# Shaping a nanobody against a DUF2513 domain-containing protein

A phenylalanine on a surface loop was the landmark of this site, with several side chains of the starting nanobody gathered around its ring. It belonged to the target, a DUF2513 domain-containing protein from Bacillota. Every structure, gain, loss and tie described here was computed rather than measured.

Target sequence: MKLNPDCIRDILLAVEENTGYRKELQISRALPLPEQLQKYDFETVAYHAKQCIMAGLLVKGHPFLRVEIPIADLTPAGHDFLANIRADTNWNRVKQKAKSVGSESLSILIQIASQVITSMLTQLHGF

Starting nanobody: QVQLVESGGGLVQPGGRLRLSCAASGFTGSILHRQWYRQSPGTERELVAAIKIAGGSKDYGDSVKGRFTISRDNAKTTVYLEMNSLKPEDTATYYCSALVSPTLYWGRGTQVTVSS

The predicted pose of the binder on its target:
């Protein structure tokens, strides 16, 4: 499936809202999706959630049902990436830079997001 | 404030019996399922028993089938785990949980120790 960068950010936002002390998020075909993810079909959400887990952005949770995507939390790397892309202005810049280098892979989006924030910090120090 | 409070854990001899209770309070959404999980040190948390609130259908982990029974009170706020024929392998922290879609909530757990 082609990676949808906006689905990645929406998953991280849904996880942040729906996880915490003794609570976990369940992504399941048998359950309604979280509000942030209702614009996508289940297969799209499942694919992108698995990509986020494999990239080390999400902590696997405890499955409720036989076959679903349980999510316990954001990892430290997941929190950092979300912080870098939360604002639409930063996210749009990250996506634009990824397109200009011909790759919107998750690893490239993560690298560019860090670079965008570092560039902003350098500009602030220059004043 | 959402709370799940387990009770009824303790020390028991092999072949013994225990009854765990879990009281749920502070939930504003509809609880779809209630579960018991357990975890020993160095292992992953495993499903012990589950009950679907609508219709009351039950499911059990393979290691406890025929020995453990999940049930609920008529008010549907408390769930129970009747544990019979206890084995040393049943020694764990037992957690209750509640699914309010899409969120799974956990209690603090109660210790069960089965020791000869």
């Amino acid at each position: 499936m082609k990676l949808n960068p906006d689905c990645i950010r929406d998953i991280l936002l849904a996880v942040e809202e729906n996880t915490g002390y003794r609570k976990e998020l369940q992504i399941s075909r048998a359950l309604p999706l979280p509000e942030q993810l209702q614009k996508y079909d289940f297969e799209t959400v499942a694919y992108h959630a698995k990509q986020c887990i494999m990239a080390g952005l999400l902590v696997k949770g405890h499955p409720f049902l036989r076959v679903e995507i349980p999510i316990a939390d954001l990892t430290p790397a997941g929190h950092d990436f979300l912080a870098n892309i939360r604002a639409d202005t930063n996210w749009n810049r990250v996506k634009q830079k990824a397109k200009s280098v011909g790759s919107e892979s998750l690893s490239i989006l993560i690298q560019i997001a860090s670079q965008v924030i570092t560039s902003m910090l350098t500009q602030l120090h220059g004043f | 404030q959402v709370q799940l409070v387990e009770s009824g854990g303790g020390l028991v001899q092999p072949g013994g019996r225990l009854r765990l209770s879990c009281a749920a309070s502070g939930f504003t959404g509809s609880i779809l399922h209630r579960q018991w999980y357990r975890q020993s040190p160095g292992t992953e948390r495993e499903l012990v028993a589950a009950i679907k609130i609508a219709g009351g259908s039950k499911d059990y982990g393979d290691s406890v089938k025929g020995r453990f029974t999940i049930s609920r009170d008529n008010a549907k706020t408390t769930v129970y785990l009747e544990m019979n024929s206890l084995k040393p392998e049943d020694t764990a922290t037992y957690y209750c949980s509640a699914l309010v879609s899409p969120t799974l909530y956990w209690g603090r757990g109660t210790q069960v120790t089965v020791s000869s």

Numbering runs sequentially along each chain and follows no antibody scheme. The landmark, target Phe64, met binder His33 and Gln35 from CDR1 and Leu99 from CDR3. Nearby, binder Pro102, Leu104 and Trp106 formed backbone hydrogen bonds with target Gln26, Glu24 and Arg22, laying CDR3 along a target strand. All mutations were in the binder, and each variant was compared with the reference, the best design up to that point.

## Leucine 104 to tyrosine

This CDR3 mutation was predicted to bind worse. Leucine had rested against target Gln26 while its backbone paired with Glu24. With tyrosine, the nanobody could not be placed reliably, perhaps because a rigid ring fitted poorly beside the paired strands.

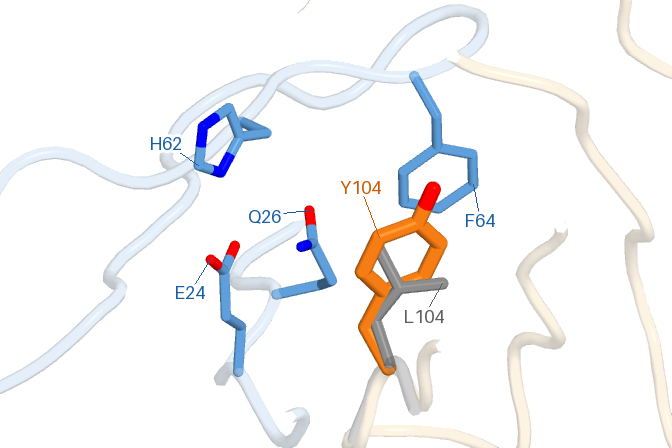
Leucine 104 to tyrosine near target Glu24, Gln26 and Phe64, with the old side chain gray, the new one orange and target residues blue. The close-ups each come from a single predicted structure, whose polar contacts are dashed; some don't hold up in repeat predictions, and the text doesn't count them.

## Serine 101 to phenylalanine, proline 102 to threonine, threonine 103 to lysine

The predicted effect of these CDR3 mutations was neutral. Phe101 leaned on target Pro32, which serine had only grazed, and Lys103 reached Asn18 as well as Lys23. Thr102 added a hydrogen bond to the target's Gln26 backbone but let go of Pro34. Gains and losses may have cancelled.

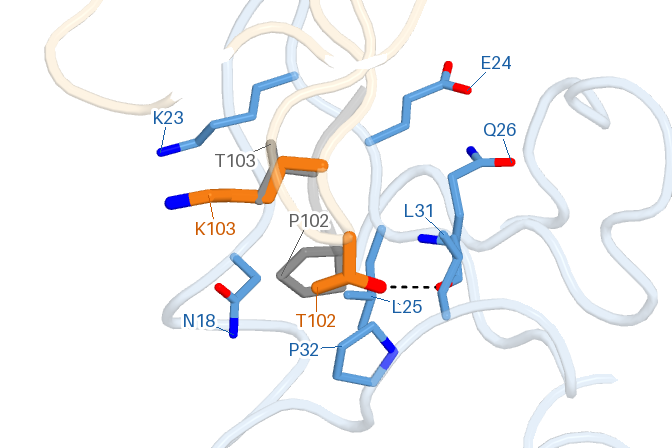
Proline 102 to threonine and threonine 103 to lysine, with target Asn18, Lys23, Leu25 and Gln26.

## Leucine 99 to lysine

By the score, this variant was far inferior. Leu99 of CDR3 had nestled among target Gln26, Leu31 and Phe64, and lysine left no trustworthy model of the complex. Burying a charge in such a greasy spot was probably too costly.

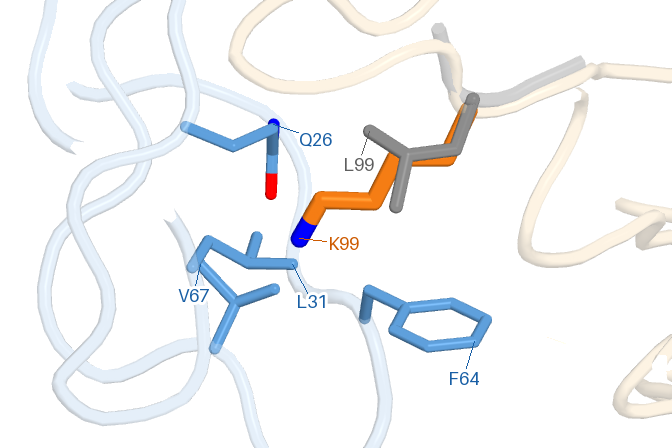
Leucine 99 to lysine among target Gln26, Leu31 and Phe64.

## Threonine 103 to isoleucine

This mutation was expected to help, and the variant became the reference. Threonine had touched only target Lys23, whereas isoleucine also reached Asn18. Both target residues have polar tips on hydrocarbon stems, which a larger nonpolar side chain could plausibly cover better.

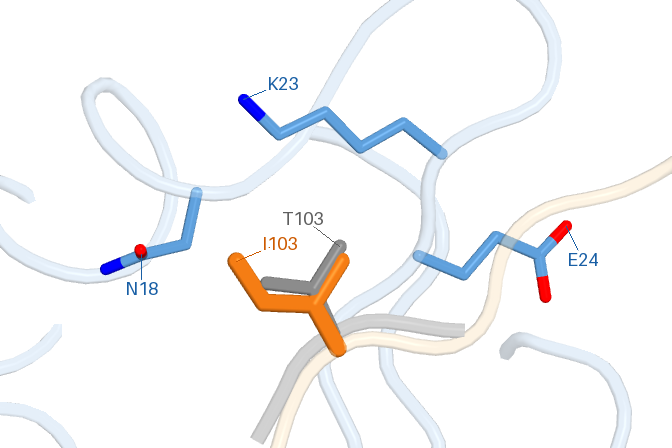
Threonine 103 to isoleucine beside target Asn18 and Lys23.

## Proline 102 to tyrosine, leucine 104 to methionine

The pair was superior by the score and was carried forward. Tyr102 kept proline's contacts with target Leu25 and Pro34 and its backbone bond to Gln26, while extending to Asn18, Pro32 and Leu33. Met104 preserved leucine's contacts, by now including target Phe64, and binder Leu99 settled against Gln26. A broad ring on a largely nonpolar patch was the likelier source of the gain, though neither mutation was tested alone.

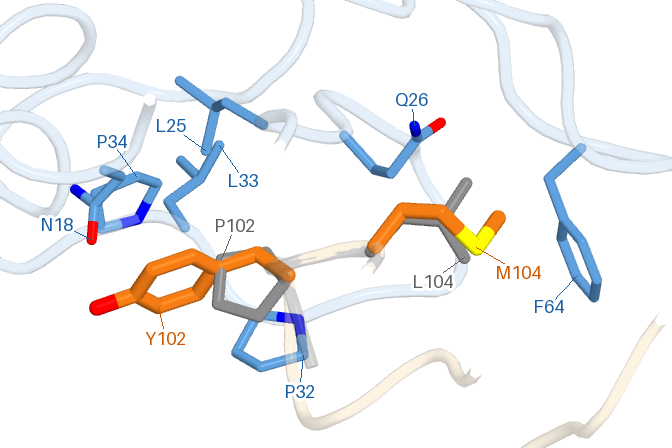
Proline 102 to tyrosine and leucine 104 to methionine, with target Leu25, Gln26, Pro32, Pro34 and Phe64.

## Histidine 33 to phenylalanine, glutamine 35 to phenylalanine, methionine 104 to lysine

This variant was predicted to bind about as well as the reference, which was retained. Both new CDR1 rings met target Phe64, as their predecessors had, and framework Leu47 joined them. Lys104 traded Phe64 for a hydrogen bond to the target's His62 backbone. Binder Asp59 and Arg108 lost their contacts with target Leu65 and Arg22, possibly offsetting any benefit.

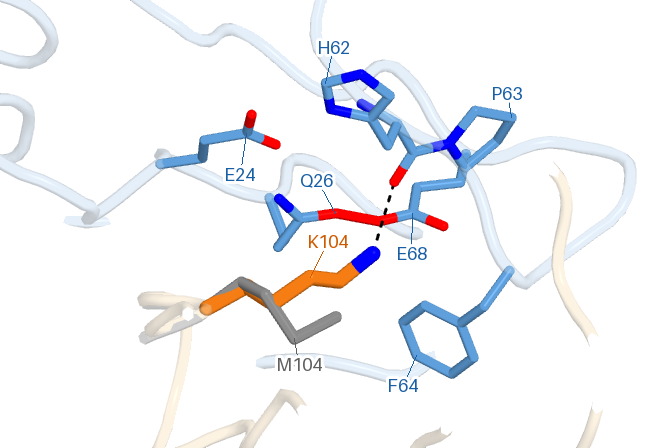
Methionine 104 to lysine near target Glu24, His62 and Phe64.

## Leucine 99 to valine, tyrosine 102 to glutamate

Together, these mutations were expected to hurt. The shorter Val99 fell away from target Gln26, and Glu102 gave up Asn18, Pro32 and Leu33. Binder Asp59 exchanged its contact with target Leu65 for a salt bridge to Arg66, which apparently could not repay the lost packing.

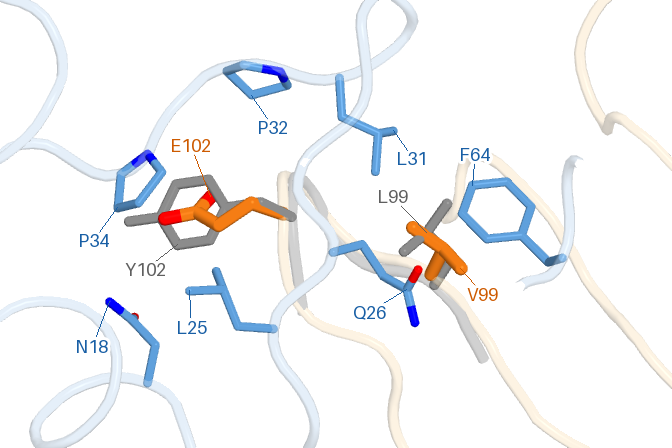
Leucine 99 to valine and tyrosine 102 to glutamate, with target Leu25, Gln26, Leu31 and Pro34.

## Glutamine 35 to phenylalanine, tyrosine 102 to valine

The predicted effect was negative. Phe35 met target Phe64 just as glutamine had, but Val102 retained only Leu25 and the backbone bond to Gln26. Binder Leu99 also slipped off Gln26. Valine seemed too small to span the patch that tyrosine had covered.

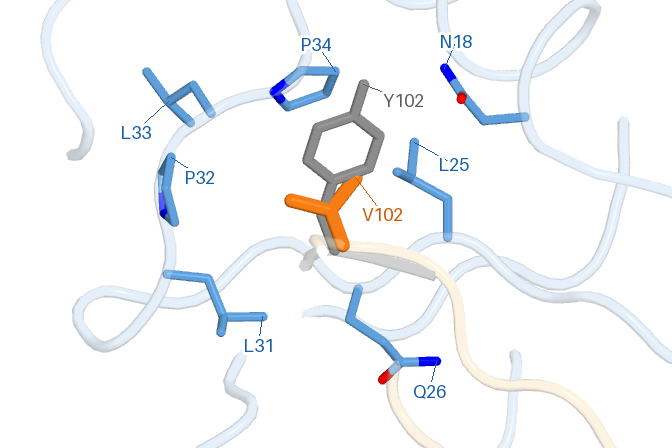
Tyrosine 102 to valine beside target Leu25, Pro32, Leu33 and Pro34.

## Aspartate 59 to glycine, tyrosine 102 to phenylalanine, isoleucine 103 to proline

This combination was inferior by the score. Gly59 in CDR2 lost target Leu65, Pro103 lost Asn18, and binder Met104 left Phe64. Phe102 kept most of tyrosine's contacts, missing only Pro32. Binder Ala50 and Ser101 picked up target Phe64 and Pro32, but the scattered losses presumably weighed more. The value of tyrosine's hydroxyl remained unresolved.

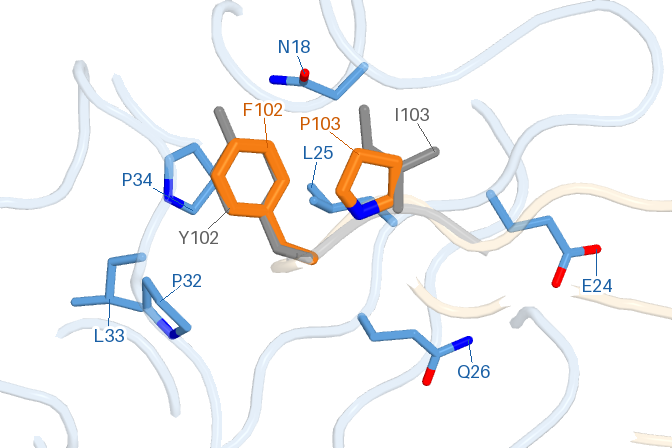
Tyrosine 102 to phenylalanine and isoleucine 103 to proline, with target Asn18, Leu25 and Pro32.

## Serine 30 to proline, serine 101 to lysine, isoleucine 103 to valine

The score was essentially level, and the reference stayed. Position 30 in CDR1 had no lasting target contact with either residue, and Lys101 merely brushed target Leu31. Val103 held both Asn18 and Lys23, suggesting that a smaller branched side chain could do isoleucine's job.

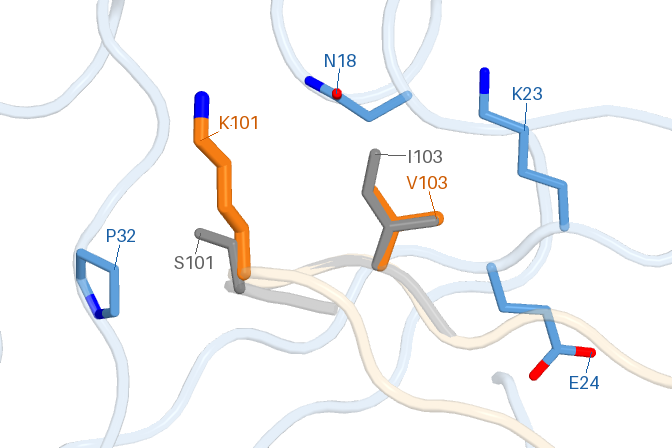
Isoleucine 103 to valine and serine 101 to lysine, with target Asn18, Lys23 and Pro32.

## Serine 101 to lysine, tyrosine 102 to arginine

This pair was predicted to bind worse. Lys101 came to rest on target Pro32, while Arg102 kept Leu25, Leu33 and Pro34 but lost Asn18 and Pro32. Since Lys101 had just appeared in a neutral variant, suspicion fell on arginine, a charged and flexible substitute for a ring.

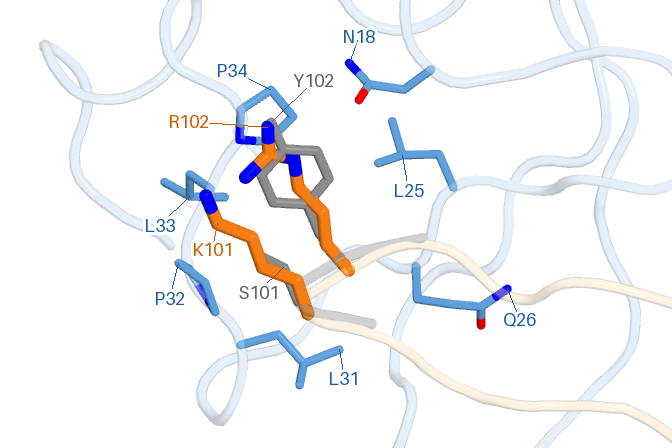
Tyrosine 102 to arginine and serine 101 to lysine, with target Asn18, Leu25, Pro32 and Pro34.

## Alanine 50 to tryptophan, methionine 104 to glutamate

These mutations were expected to hurt. Alanine in CDR2 had scarcely reached target Leu65, whereas Trp50 pressed against both Leu65 and Phe64. Glu104 kept methionine's contacts and added a hydrogen bond to target Gln26, but brought its negative charge close to Glu24. That repulsion may have outweighed the gains, although tryptophan's bulk could also have contributed.

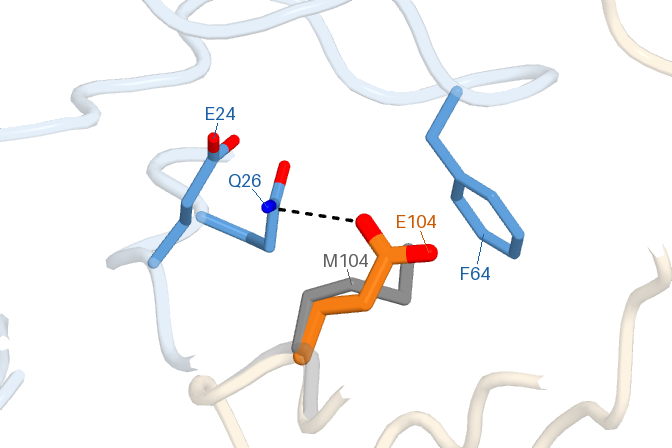
Methionine 104 to glutamate near target Glu24, Gln26 and Phe64.

## Leucine 32 to tyrosine, tyrosine 102 to valine, methionine 104 to tryptophan

The predicted effect was strongly negative, and no dependable binding arrangement emerged. Binder Leu32 in CDR1 had only skimmed target Leu31, but Tyr102 and Met104 had been central to the strand pairing. Valine at 102 and a ring at 104 had each appeared in inferior variants, so their penalties may have compounded.

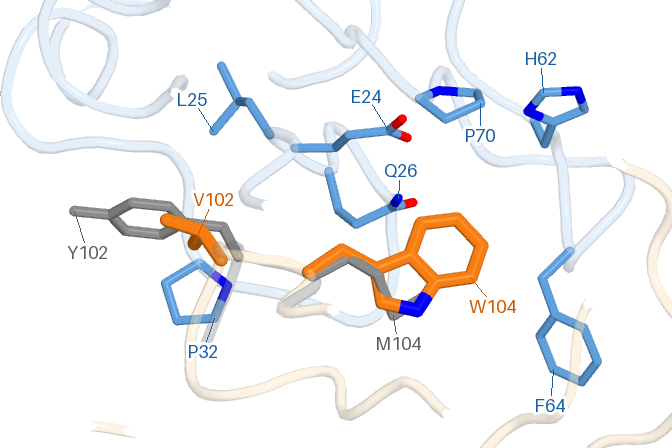
Tyrosine 102 to valine and methionine 104 to tryptophan, with target Glu24, Leu25, Gln26 and Phe64.

## Tyrosine 102 to histidine, isoleucine 103 to leucine

By the score, this variant was inferior. His102 formed a hydrogen bond to the target's Pro32 backbone, but its smaller ring packed only against Leu25 and Pro34. Leu103 kept Asn18 and lost Lys23. Again, a new polar bond seemed a poor exchange for surface coverage.

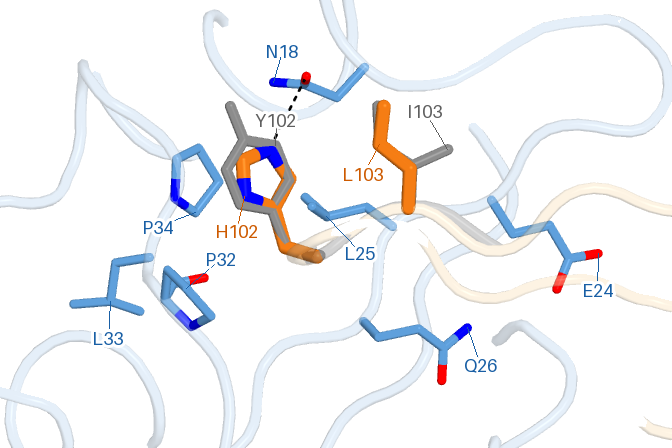
Tyrosine 102 to histidine and isoleucine 103 to leucine, with target Asn18, Leu25 and Pro32.

## Serine 30 to proline, histidine 33 to serine, serine 101 to lysine

This variant was predicted to bind better and became the reference. Pro30 stayed clear of the target, Lys101 only grazed Leu31 and Pro32, and Ser33 largely gave up histidine's contact with Phe64. The contacts did not explain the gain. Pro30 and Lys101 had been neutral alongside Val103, which hinted at a role for Ser33 without isolating it.

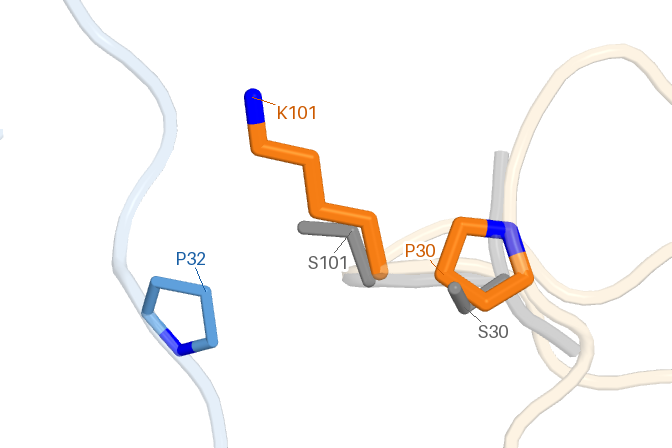
Serine 101 to lysine and serine 30 to proline, with target Pro32.

## Leucine 32 to threonine, isoleucine 103 to leucine, tyrosine 105 to serine

The three mutations were expected to hurt. Thr32 lost a faint contact with target Leu31. Leu103 again missed target Lys23, and Ser105 hardly reached it, whereas tyrosine had lain against it. Uncovering that lysine's stem was a plausible cost, though contacts also shifted at binder Leu99, Lys101 and Tyr102.

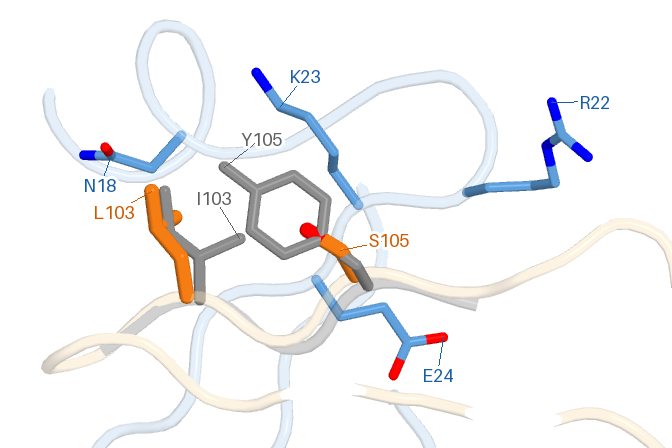
Isoleucine 103 to leucine and tyrosine 105 to serine, with target Asn18, Arg22 and Lys23.

## Tyrosine 102 to arginine, tyrosine 105 to arginine

This variant was predicted to bind much worse. Arg102 once more lost target Asn18 and Pro32. Arg105 still touched target Lys23 but placed a positive charge beside it. Repulsion probably added to the poorer packing, despite new contacts from binder Leu99 to target Phe64 and from Ile103 to Leu25.

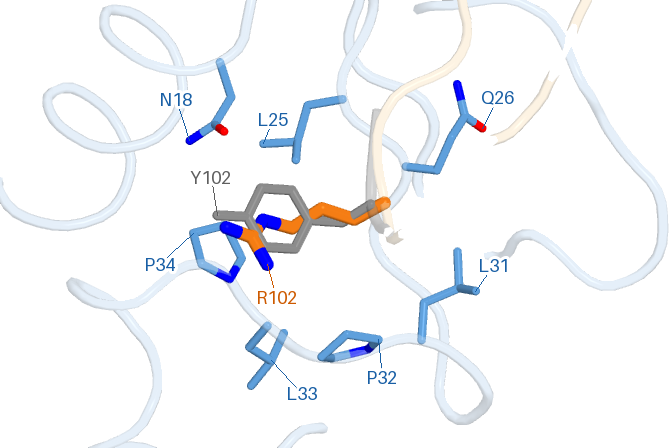
Tyrosine 102 to arginine beside target Asn18, Leu25, Pro32 and Pro34.

## Serine 33 to glutamate, lysine 52 to glutamine, leucine 99 to tyrosine

The result was far inferior by the score. Glu33 touched target Phe64 and formed a salt bridge with Arg66, while Gln52 in CDR2 removed a positive charge near that arginine. Tyr99 added Phe64 to leucine's contacts with Gln26 and Leu31. These seemingly favorable contacts did not explain the loss; crowding at 99 or partial burial of Glu33 might have.

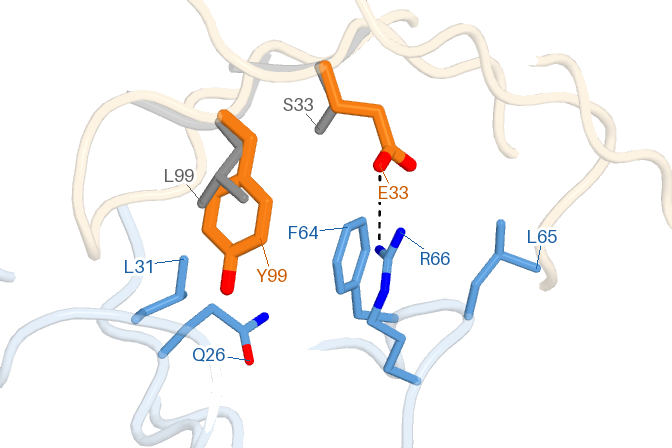
Leucine 99 to tyrosine and serine 33 to glutamate, with target Leu31, Phe64 and Arg66.

## The final design

The best design carried Pro30, Ser33, Lys101, Tyr102, Ile103 and Met104. It was predicted to bind far better than the starting nanobody, with a confidently modelled interface.

Final nanobody: QVQLVESGGGLVQPGGRLRLSCAASGFTGPILSRQWYRQSPGTERELVAAIKIAGGSKDYGDSVKGRFTISRDNAKTTVYLEMNSLKPEDTATYYCSALVKYIMYWGRGTQVTVSS

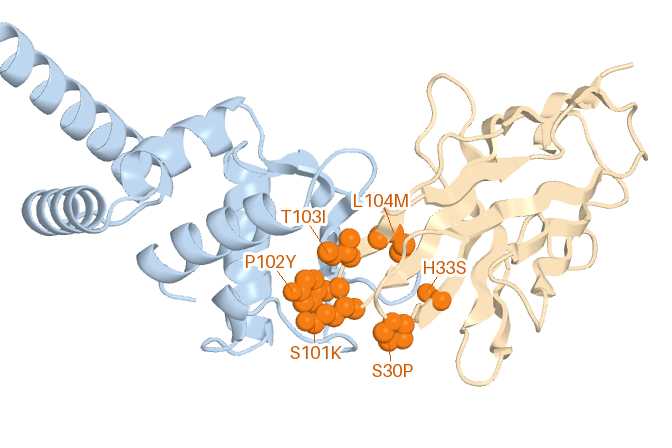
The final complex, with the target pale blue, the binder pale orange and side chains that differ from the start as orange spheres.

## What this target wants from a binder

The predictions favored backbone pairing from binder positions 102, 104 and 106 to target Gln26, Glu24 and Arg22, flanked by well-fitted, mostly nonpolar side chains. At 102 they preferred tyrosine, spread across the target's Leu25 and Pro32 to Pro34 patch; every variant that replaced it was inferior, although each carried other mutations. They favored isoleucine, or perhaps valine, at 103 over target Asn18 and Lys23, tyrosine at 105 against Lys23, leucine at 99 beside Leu31, and a flexible side chain such as methionine at 104.

Around the target's Phe64 loop, binder Gln35, Tyr37, Arg45, Leu47 and Asp59 completed the modelled interface, and a small residue sufficed at 33. Positions 30 and 101 appeared tolerant.

The predictions disfavored lysine at 99 and tyrosine at 104 and, less certainly, other rings at those positions or like charges beside target Glu24 and Lys23. Added hydrogen bonds and salt bridges did not rescue variants that gave up packing at 102.